Q: The target is a thioesterase from Sphingomonadaceae: MSNLETDLYLFEPHPDMPGWMRWRMKDEARFSGVVGELAVRRDGDRAIIRMQPRPGHSNLVGTVHGGALLTLIDNALFIAPRFLDNPGMRGVTVDLSTQFMAAADIVRPIDLTLEIMRETGRMMFMRGTIEQEGDMVATFMGIIRKIS

The starting minibinder is: HPLTREEQRELIRKLKREVLKAARAYHEVLKKNPGGEDQAEILAAIRKLQDAALAFFIAADEFGFSVEKILRYMVKNEEGVLVFLPGFDEVLN

This is the structural model for those sequences.
Amino acid sequence: MSNLETDLYLFEPHPDMPGWMRWRMKDEARFSGVVGELAVRRDGDRAIIRMQPRPGHSNLVGTVHGGALLTLIDNALFIAPRFLDNPGMRGVTVDLSTQFMAAADIVRPIDLTLEIMRETGRMMFMRGTIEQEGDMVATFMGIIRKIS
Amino acid sequence: HPLTREEQRELIRKLKREVLKAARAYHEVLKKNPGGEDQAEILAAIRKLQDAALAFFIAADEFGFSVEKILRYMVKNEEGVLVFLPGFDEVLN
């Protein structure tokens, strides 16, 4: 991870969840700050990213807004490689494909699981899921063009 | 030995056909499950489609074709379900 990127994010051992790291945008007014503080850990070849829903994530019917979930996914494509042996990866999202399978309630934590399926010279191909306590919420695939 | 450019194009065409096949199968599973009743079957179909799409886009990128041009072609031609349209071979040049 570059020194500039470290200056933009808080990234340290989580004070309340042993074995997890906390991740937070330092400038919470930026759009990516919508997701709030995240807890992140590695599980084998997967990164697990937890978001606690907040009232500001709610849609008109009281479940988590699909836009908040899409923002979480887009952030995860950037965050997860750091935990999966790709520190310092920089890139832009080229494609994000998401299938929403169920509503996410505003109470239970949202767990995103991500795998890197392939890294090429120019790109990174990722796949993952969003669940709440084992209940499937969404699946996704993402393609990043790397920037050196 | 390395594939020739024409062999690369032929493999890409084959992989695109596999994406279309997986997309049709996913669509049929959705038609069977209009309320999302069988989540396991839906997820399995999504995973097959993801596998096919990954194989296709990874091969395209590794052979030096532009994944971005392929995606723009697919969006412009409403290939969210990967409908075959004239002109695809032109993005392989």

Every structure and binding effect discussed here is a computational prediction, not a measurement.

What do the binder mutations Q39M and E62R do?

A: They make a far poorer predicted binder, so the starting design remains the template. E62 forms a salt bridge with target R118, whereas R62 puts a positive charge beside it. That repulsion probably outweighs any benefit from M39 settling against target M101, which Q39 only grazes.

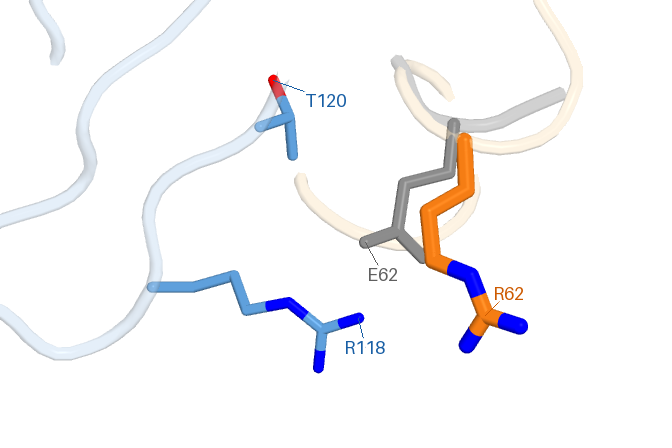
E62R with target R118 and T120, showing the old side chain in gray, the new in orange and target residues in blue. Dashes in these pictures mark polar contacts in a single prediction; the description keeps to bonds found in a majority of the models.

Q: What about I46T, R47L and I58E?

A: This variant comes out far behind in the prediction, with no reliable placement. In the template, I46 rests on target Q99 and M101, and I58 on target R118 and F125, while R47 hardly touches. Making both isoleucines polar probably spoils their packing.

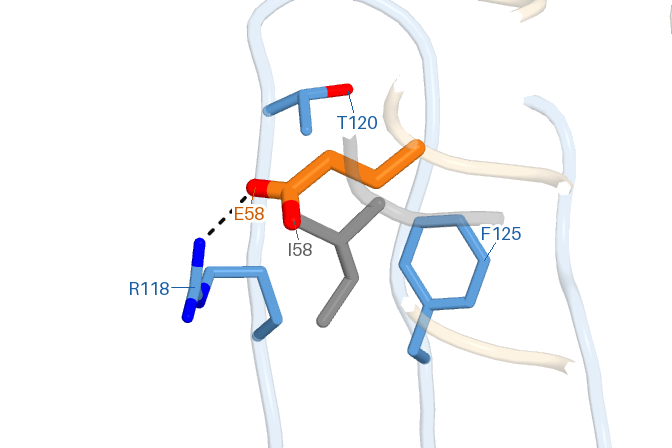
I58E with target R118, T120 and F125.

Q: And Q39M with L54M?

A: The modelled interaction gets weaker. M39 again meets target M101, and M54 keeps leucine's contacts with target M117, F125 and M141, so the contacts don't explain the decline.

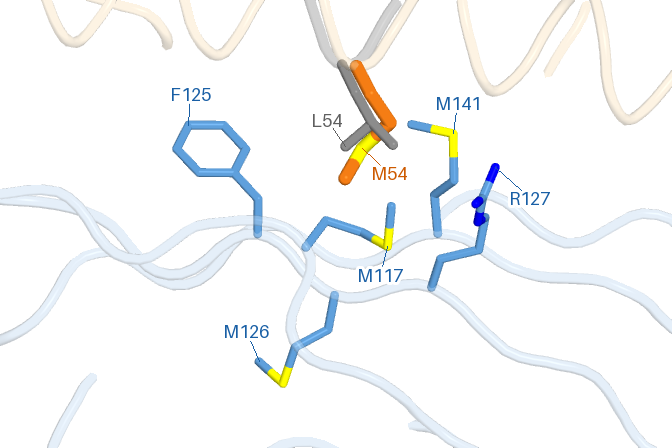
L54M with target M117, F125 and M141.

Q: How do Q39L, A53K and A59S fare?

A: This variant outperforms in silico and becomes the template. L39 lies against target M101, K53 touches target M141 as alanine does, and position 59 still has no steady partner. Binder D61 gains packing against target T120, while binder L54 loses target F125. Leucine's nonpolar fit with methionine may help, but no mutation can be credited alone.

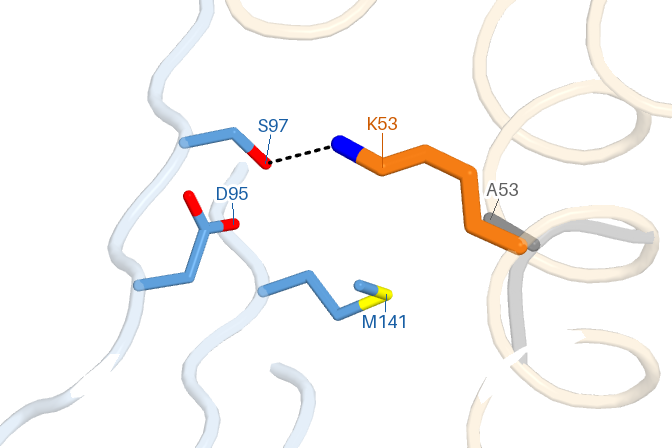
A53K with target D95, S97 and M141.

Q: What happens with Y26F, D51A and L54F?

A: The result is a poorer predicted binder. A51 gives up the salt bridge to target R127, and binder R47 stops packing there. F54 reaches target F125 and M126 as well as leucine's partners, apparently without compensating. Position 26 only brushes target Q99 either way.

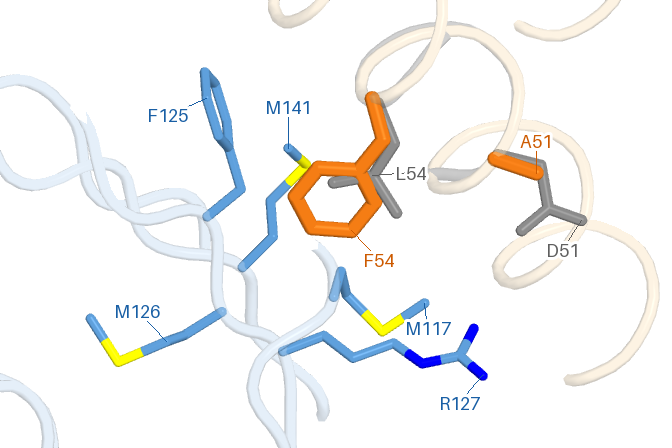
L54F and D51A with target M117, F125, R127 and M141.

Q: And I46V with F56L?

A: The variant comes out about level in the prediction, and the template stays. The shorter V46 keeps target Q99 but loses M101, suggesting that this particular contact is dispensable. Neither side chain at 56 steadily touches the target.

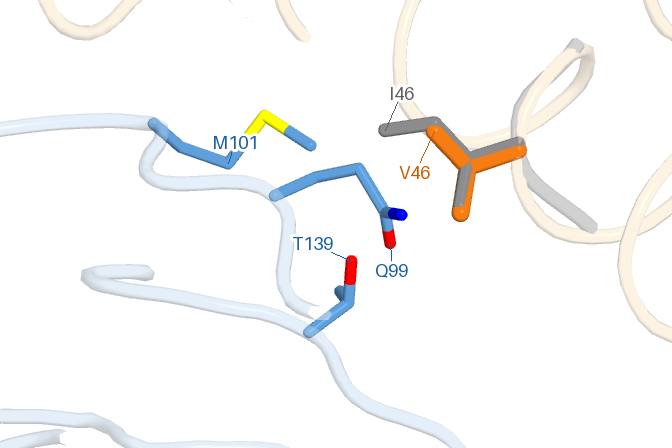
I46V with target Q99, M101 and T139.

Q: What do Y26Q, D61Y and V67W give?

A: They underperform badly in silico, leaving the binder's position uncertain. Y26 is peripheral, but D61 hydrogen-bonds to target T120 and pairs with target R122, and V67 rests on target M123. Losing the charge and crowding this patch with two aromatic side chains are plausible causes.

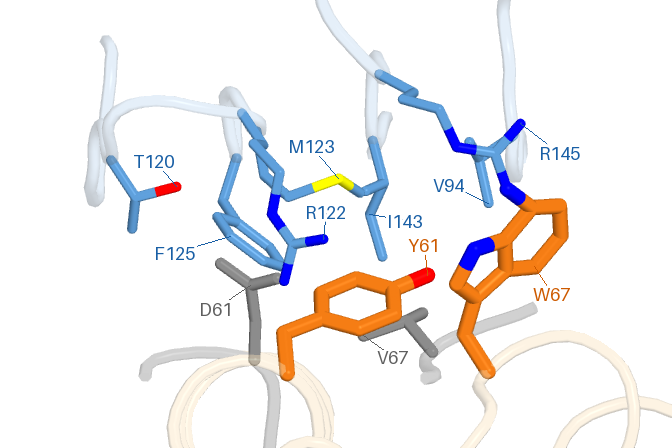
D61Y and V67W with target T120, R122 and M123.

Q: How about D51S and L92A?

A: The pair comes out behind in the prediction. Serine cannot keep the salt bridge to target R127, and binder R47 again loses its packing there. Position 92 has no steady target contact. Together with the D51A variant, this suggests that an acid at 51 helps the two arginines sit close.

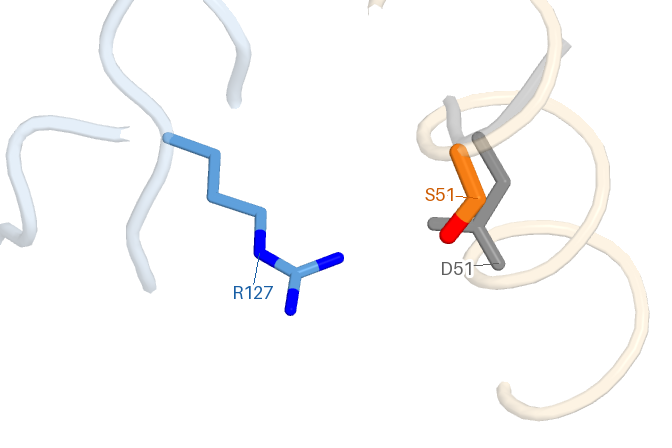
D51S with target R127.

Q: What about I46Q, K53V and L92W?

A: The modelled interaction gets much weaker, and no dependable complex emerges. Q46 puts a polar amide where isoleucine meets target Q99 and M101. V53 replaces the lysine lying against target M141 with a residue less suited to a helix. Either could hurt, and W92 cannot be excluded.

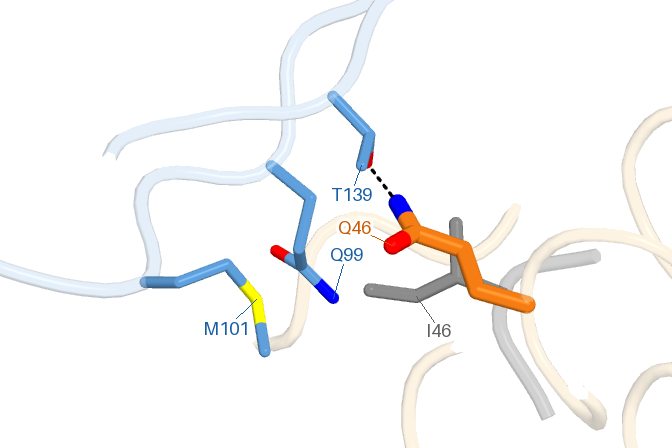
I46Q with target Q99, M101 and T139.

Q: And R47E, Q50S and V67S?

A: This is a much poorer predicted binder, without a trustworthy placement. In the template, R47 and Q50 lean on target R127, and V67 on target M123. Glutamate should complement the target's arginine, so the small serines may be costing packing, though the effects cannot be separated.

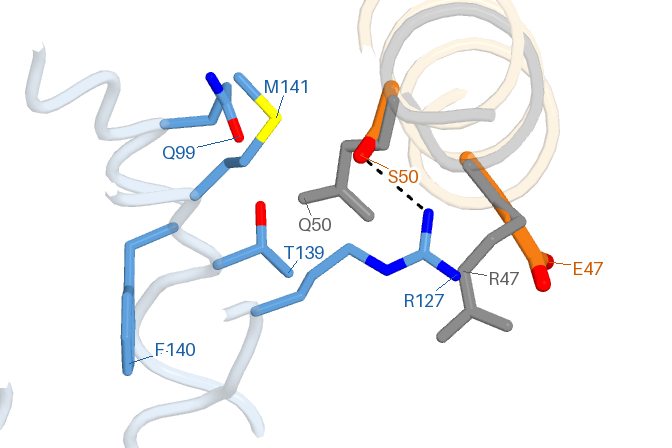
Q50S and R47E with target Q99, R127 and M141.

Q: What follows from L54S, L71P and L92K?

A: The variant falls far behind in the prediction and finds no convincing position. Serine removes the leucine nestled among target M117, R127 and M141. Proline replaces the one touching target D95 and may disrupt the binder's third helix. Both seem likelier causes than the mutation at 92, outside the template's interface.

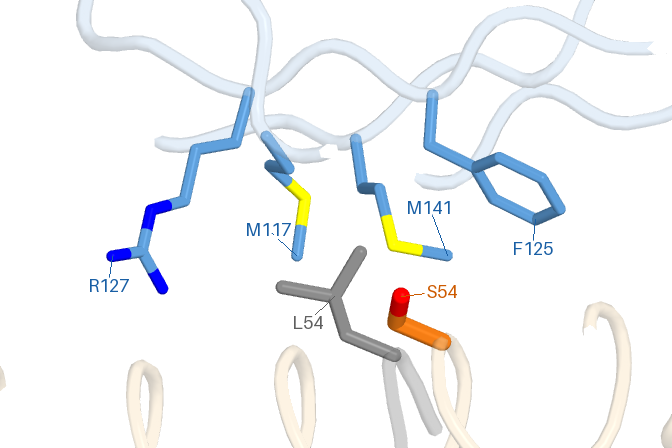
L54S with target M117, F125, R127 and M141.

Q: How do Q50W, F57I and L82H do?

A: They underperform heavily in silico. W50 spreads across target S97 to Q99 and T139 to M141, but binder L43 and I46 lose target M101, and I46 also loses target Q99. I57 retains target F125 and I143, while H82 has no steady partner. The tryptophan may gain its contacts by displacing its neighbours.

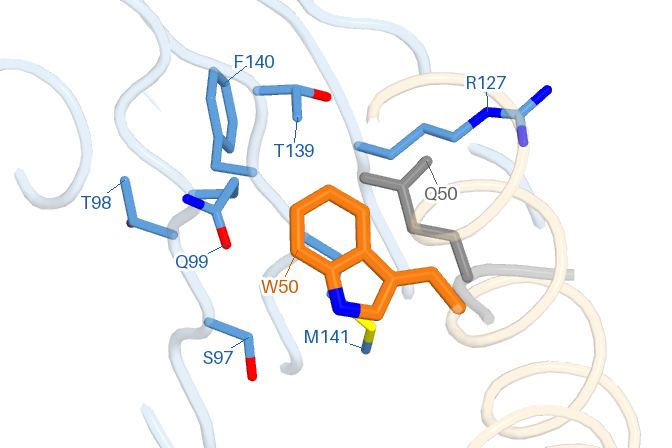
Q50W with target S97, Q99, T139 and M141.

Q: And F57W with D61K?

A: Together they make a far poorer predicted binder, whose placement is unresolved. K61 reverses the charge that pairs with target R122, probably replacing attraction with repulsion. W57 may also be too large for phenylalanine's place on target F125 and I143.

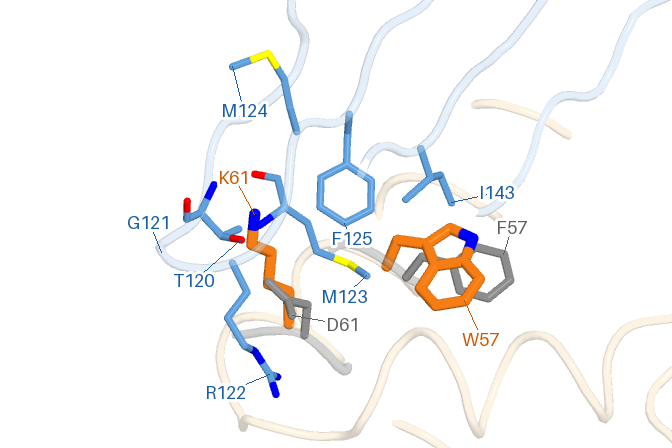
D61K and F57W, laid onto the template's pose, with target T120, R122, F125 and I143.

Q: What about R47W and D61I?

A: The modelled interaction weakens. I61 touches target M123 and F125 but loses aspartate's hydrogen bonds and salt bridge at target T120 and R122. W47 removes a like charge near target R127, yet scarcely touches it. Nonpolar contact seems a poor substitute for the polar links at 61.

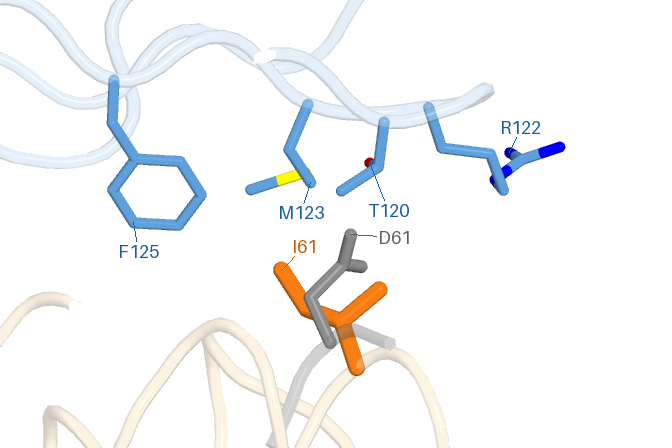
D61I with target T120, R122, M123 and F125.

Q: What do K76H and F88W do?

A: The variant comes out far ahead in the prediction and becomes the template. Neither position steadily contacts the target, before or after. Elsewhere, binder Q50 gains target M141 and binder L54 regains target F125, while binder D61 loses packing against target T120 but keeps its hydrogen bond. The mutations may adjust the binder's own fold, but the contacts reveal neither the cause nor which mutation matters.

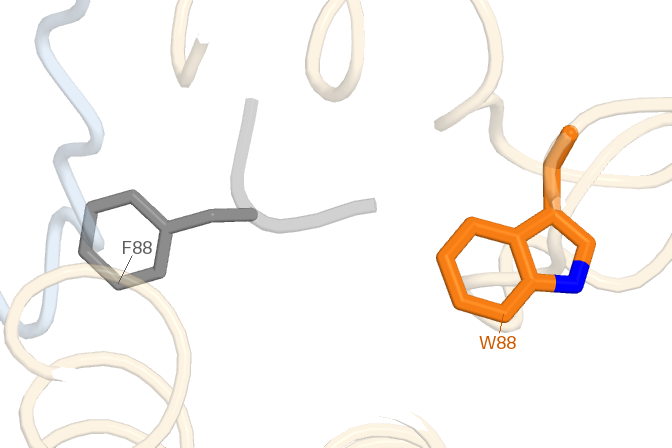
F88W, with the earlier binder laid onto the variant's pose and no target residue close enough to draw.

Q: How about Y26S and E68Y?

A: The modelled interaction becomes far weaker, with no reliable arrangement. E68 rests on target V94 and forms a salt bridge with target R145, which tyrosine cannot supply. Y26 only skims target Q99, though shrinking it could disturb the binder itself.

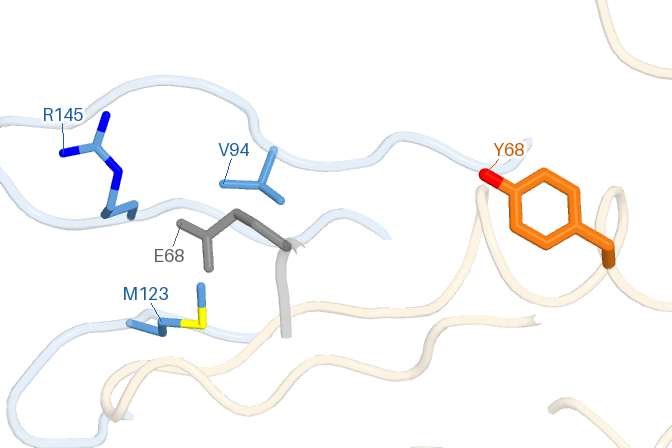
E68Y, laid onto the template's pose, with target V94, M123 and R145.

Q: And R47W, Q50Y and K53N?

A: This variant underperforms the template by a wide margin in silico. Y50 keeps target M141 and adds hydrogen bonds to target Q99, T139 and the F140 backbone. W47 lies against target R127 and T129, and N53 still meets target M141. These richer contacts don't explain the loss, although the Q50W variant also fares badly with a large ring here.

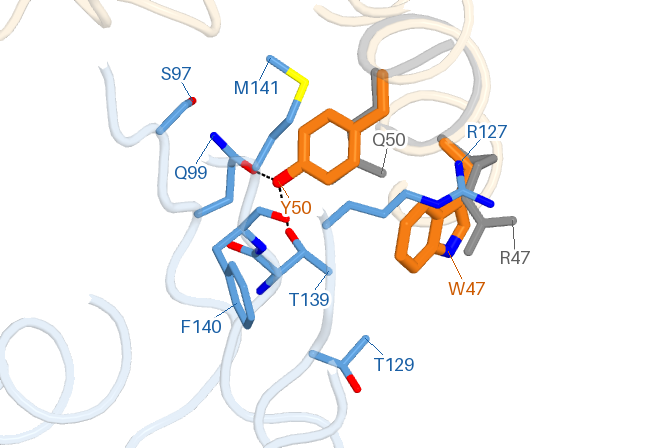
Q50Y and R47W with target Q99, R127, T129, T139 and F140.

Q: Which design is best overall?

A: The template carrying Q39L, A53K, A59S, K76H and F88W. It is a far better predicted binder than the starting design, with a confidently modelled interface: HPLTREEQRELIRKLKREVLKAARAYHEVLKKNPGGEDLAEILAAIRKLQDAKLAFFISADEFGFSVEKILRYMVHNEEGVLVFLPGWDEVLN

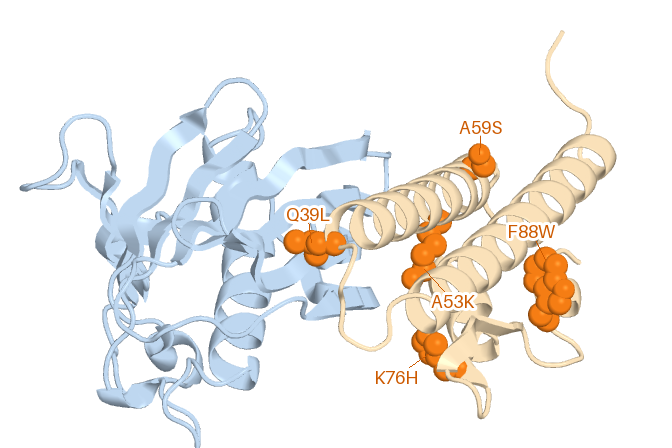
The final complex, with the target in pale blue, the binder in pale orange and side chains that differ from the start as orange spheres.

Q: What does this target want from a binder?

A: The predictions favor a helix that lays nonpolar side chains across the target's strands and an adjoining loop. Binder L39, I42, L43 and I46 gather around target M101, with valine apparently tolerated at 46. Binder L54, F57 and I58 cover the patch around target F125, while binder Q50 and K53 meet target M141. From the next helix, V67 and L71 rest on target M123 and D95.

They also favor acids facing the target's arginines: binder D51, D61, E62 and E68 pair with target R127, R122, R118 and R145, respectively. Outside the interface, binder H76 and W88 are favored as a pair.

They disfavor variants that remove or reverse those acids, make the nonpolar contacts polar, put proline at 71 or place large rings at 50, even when contacts multiply. Because the mutations come in groups, each single-position preference remains an inference.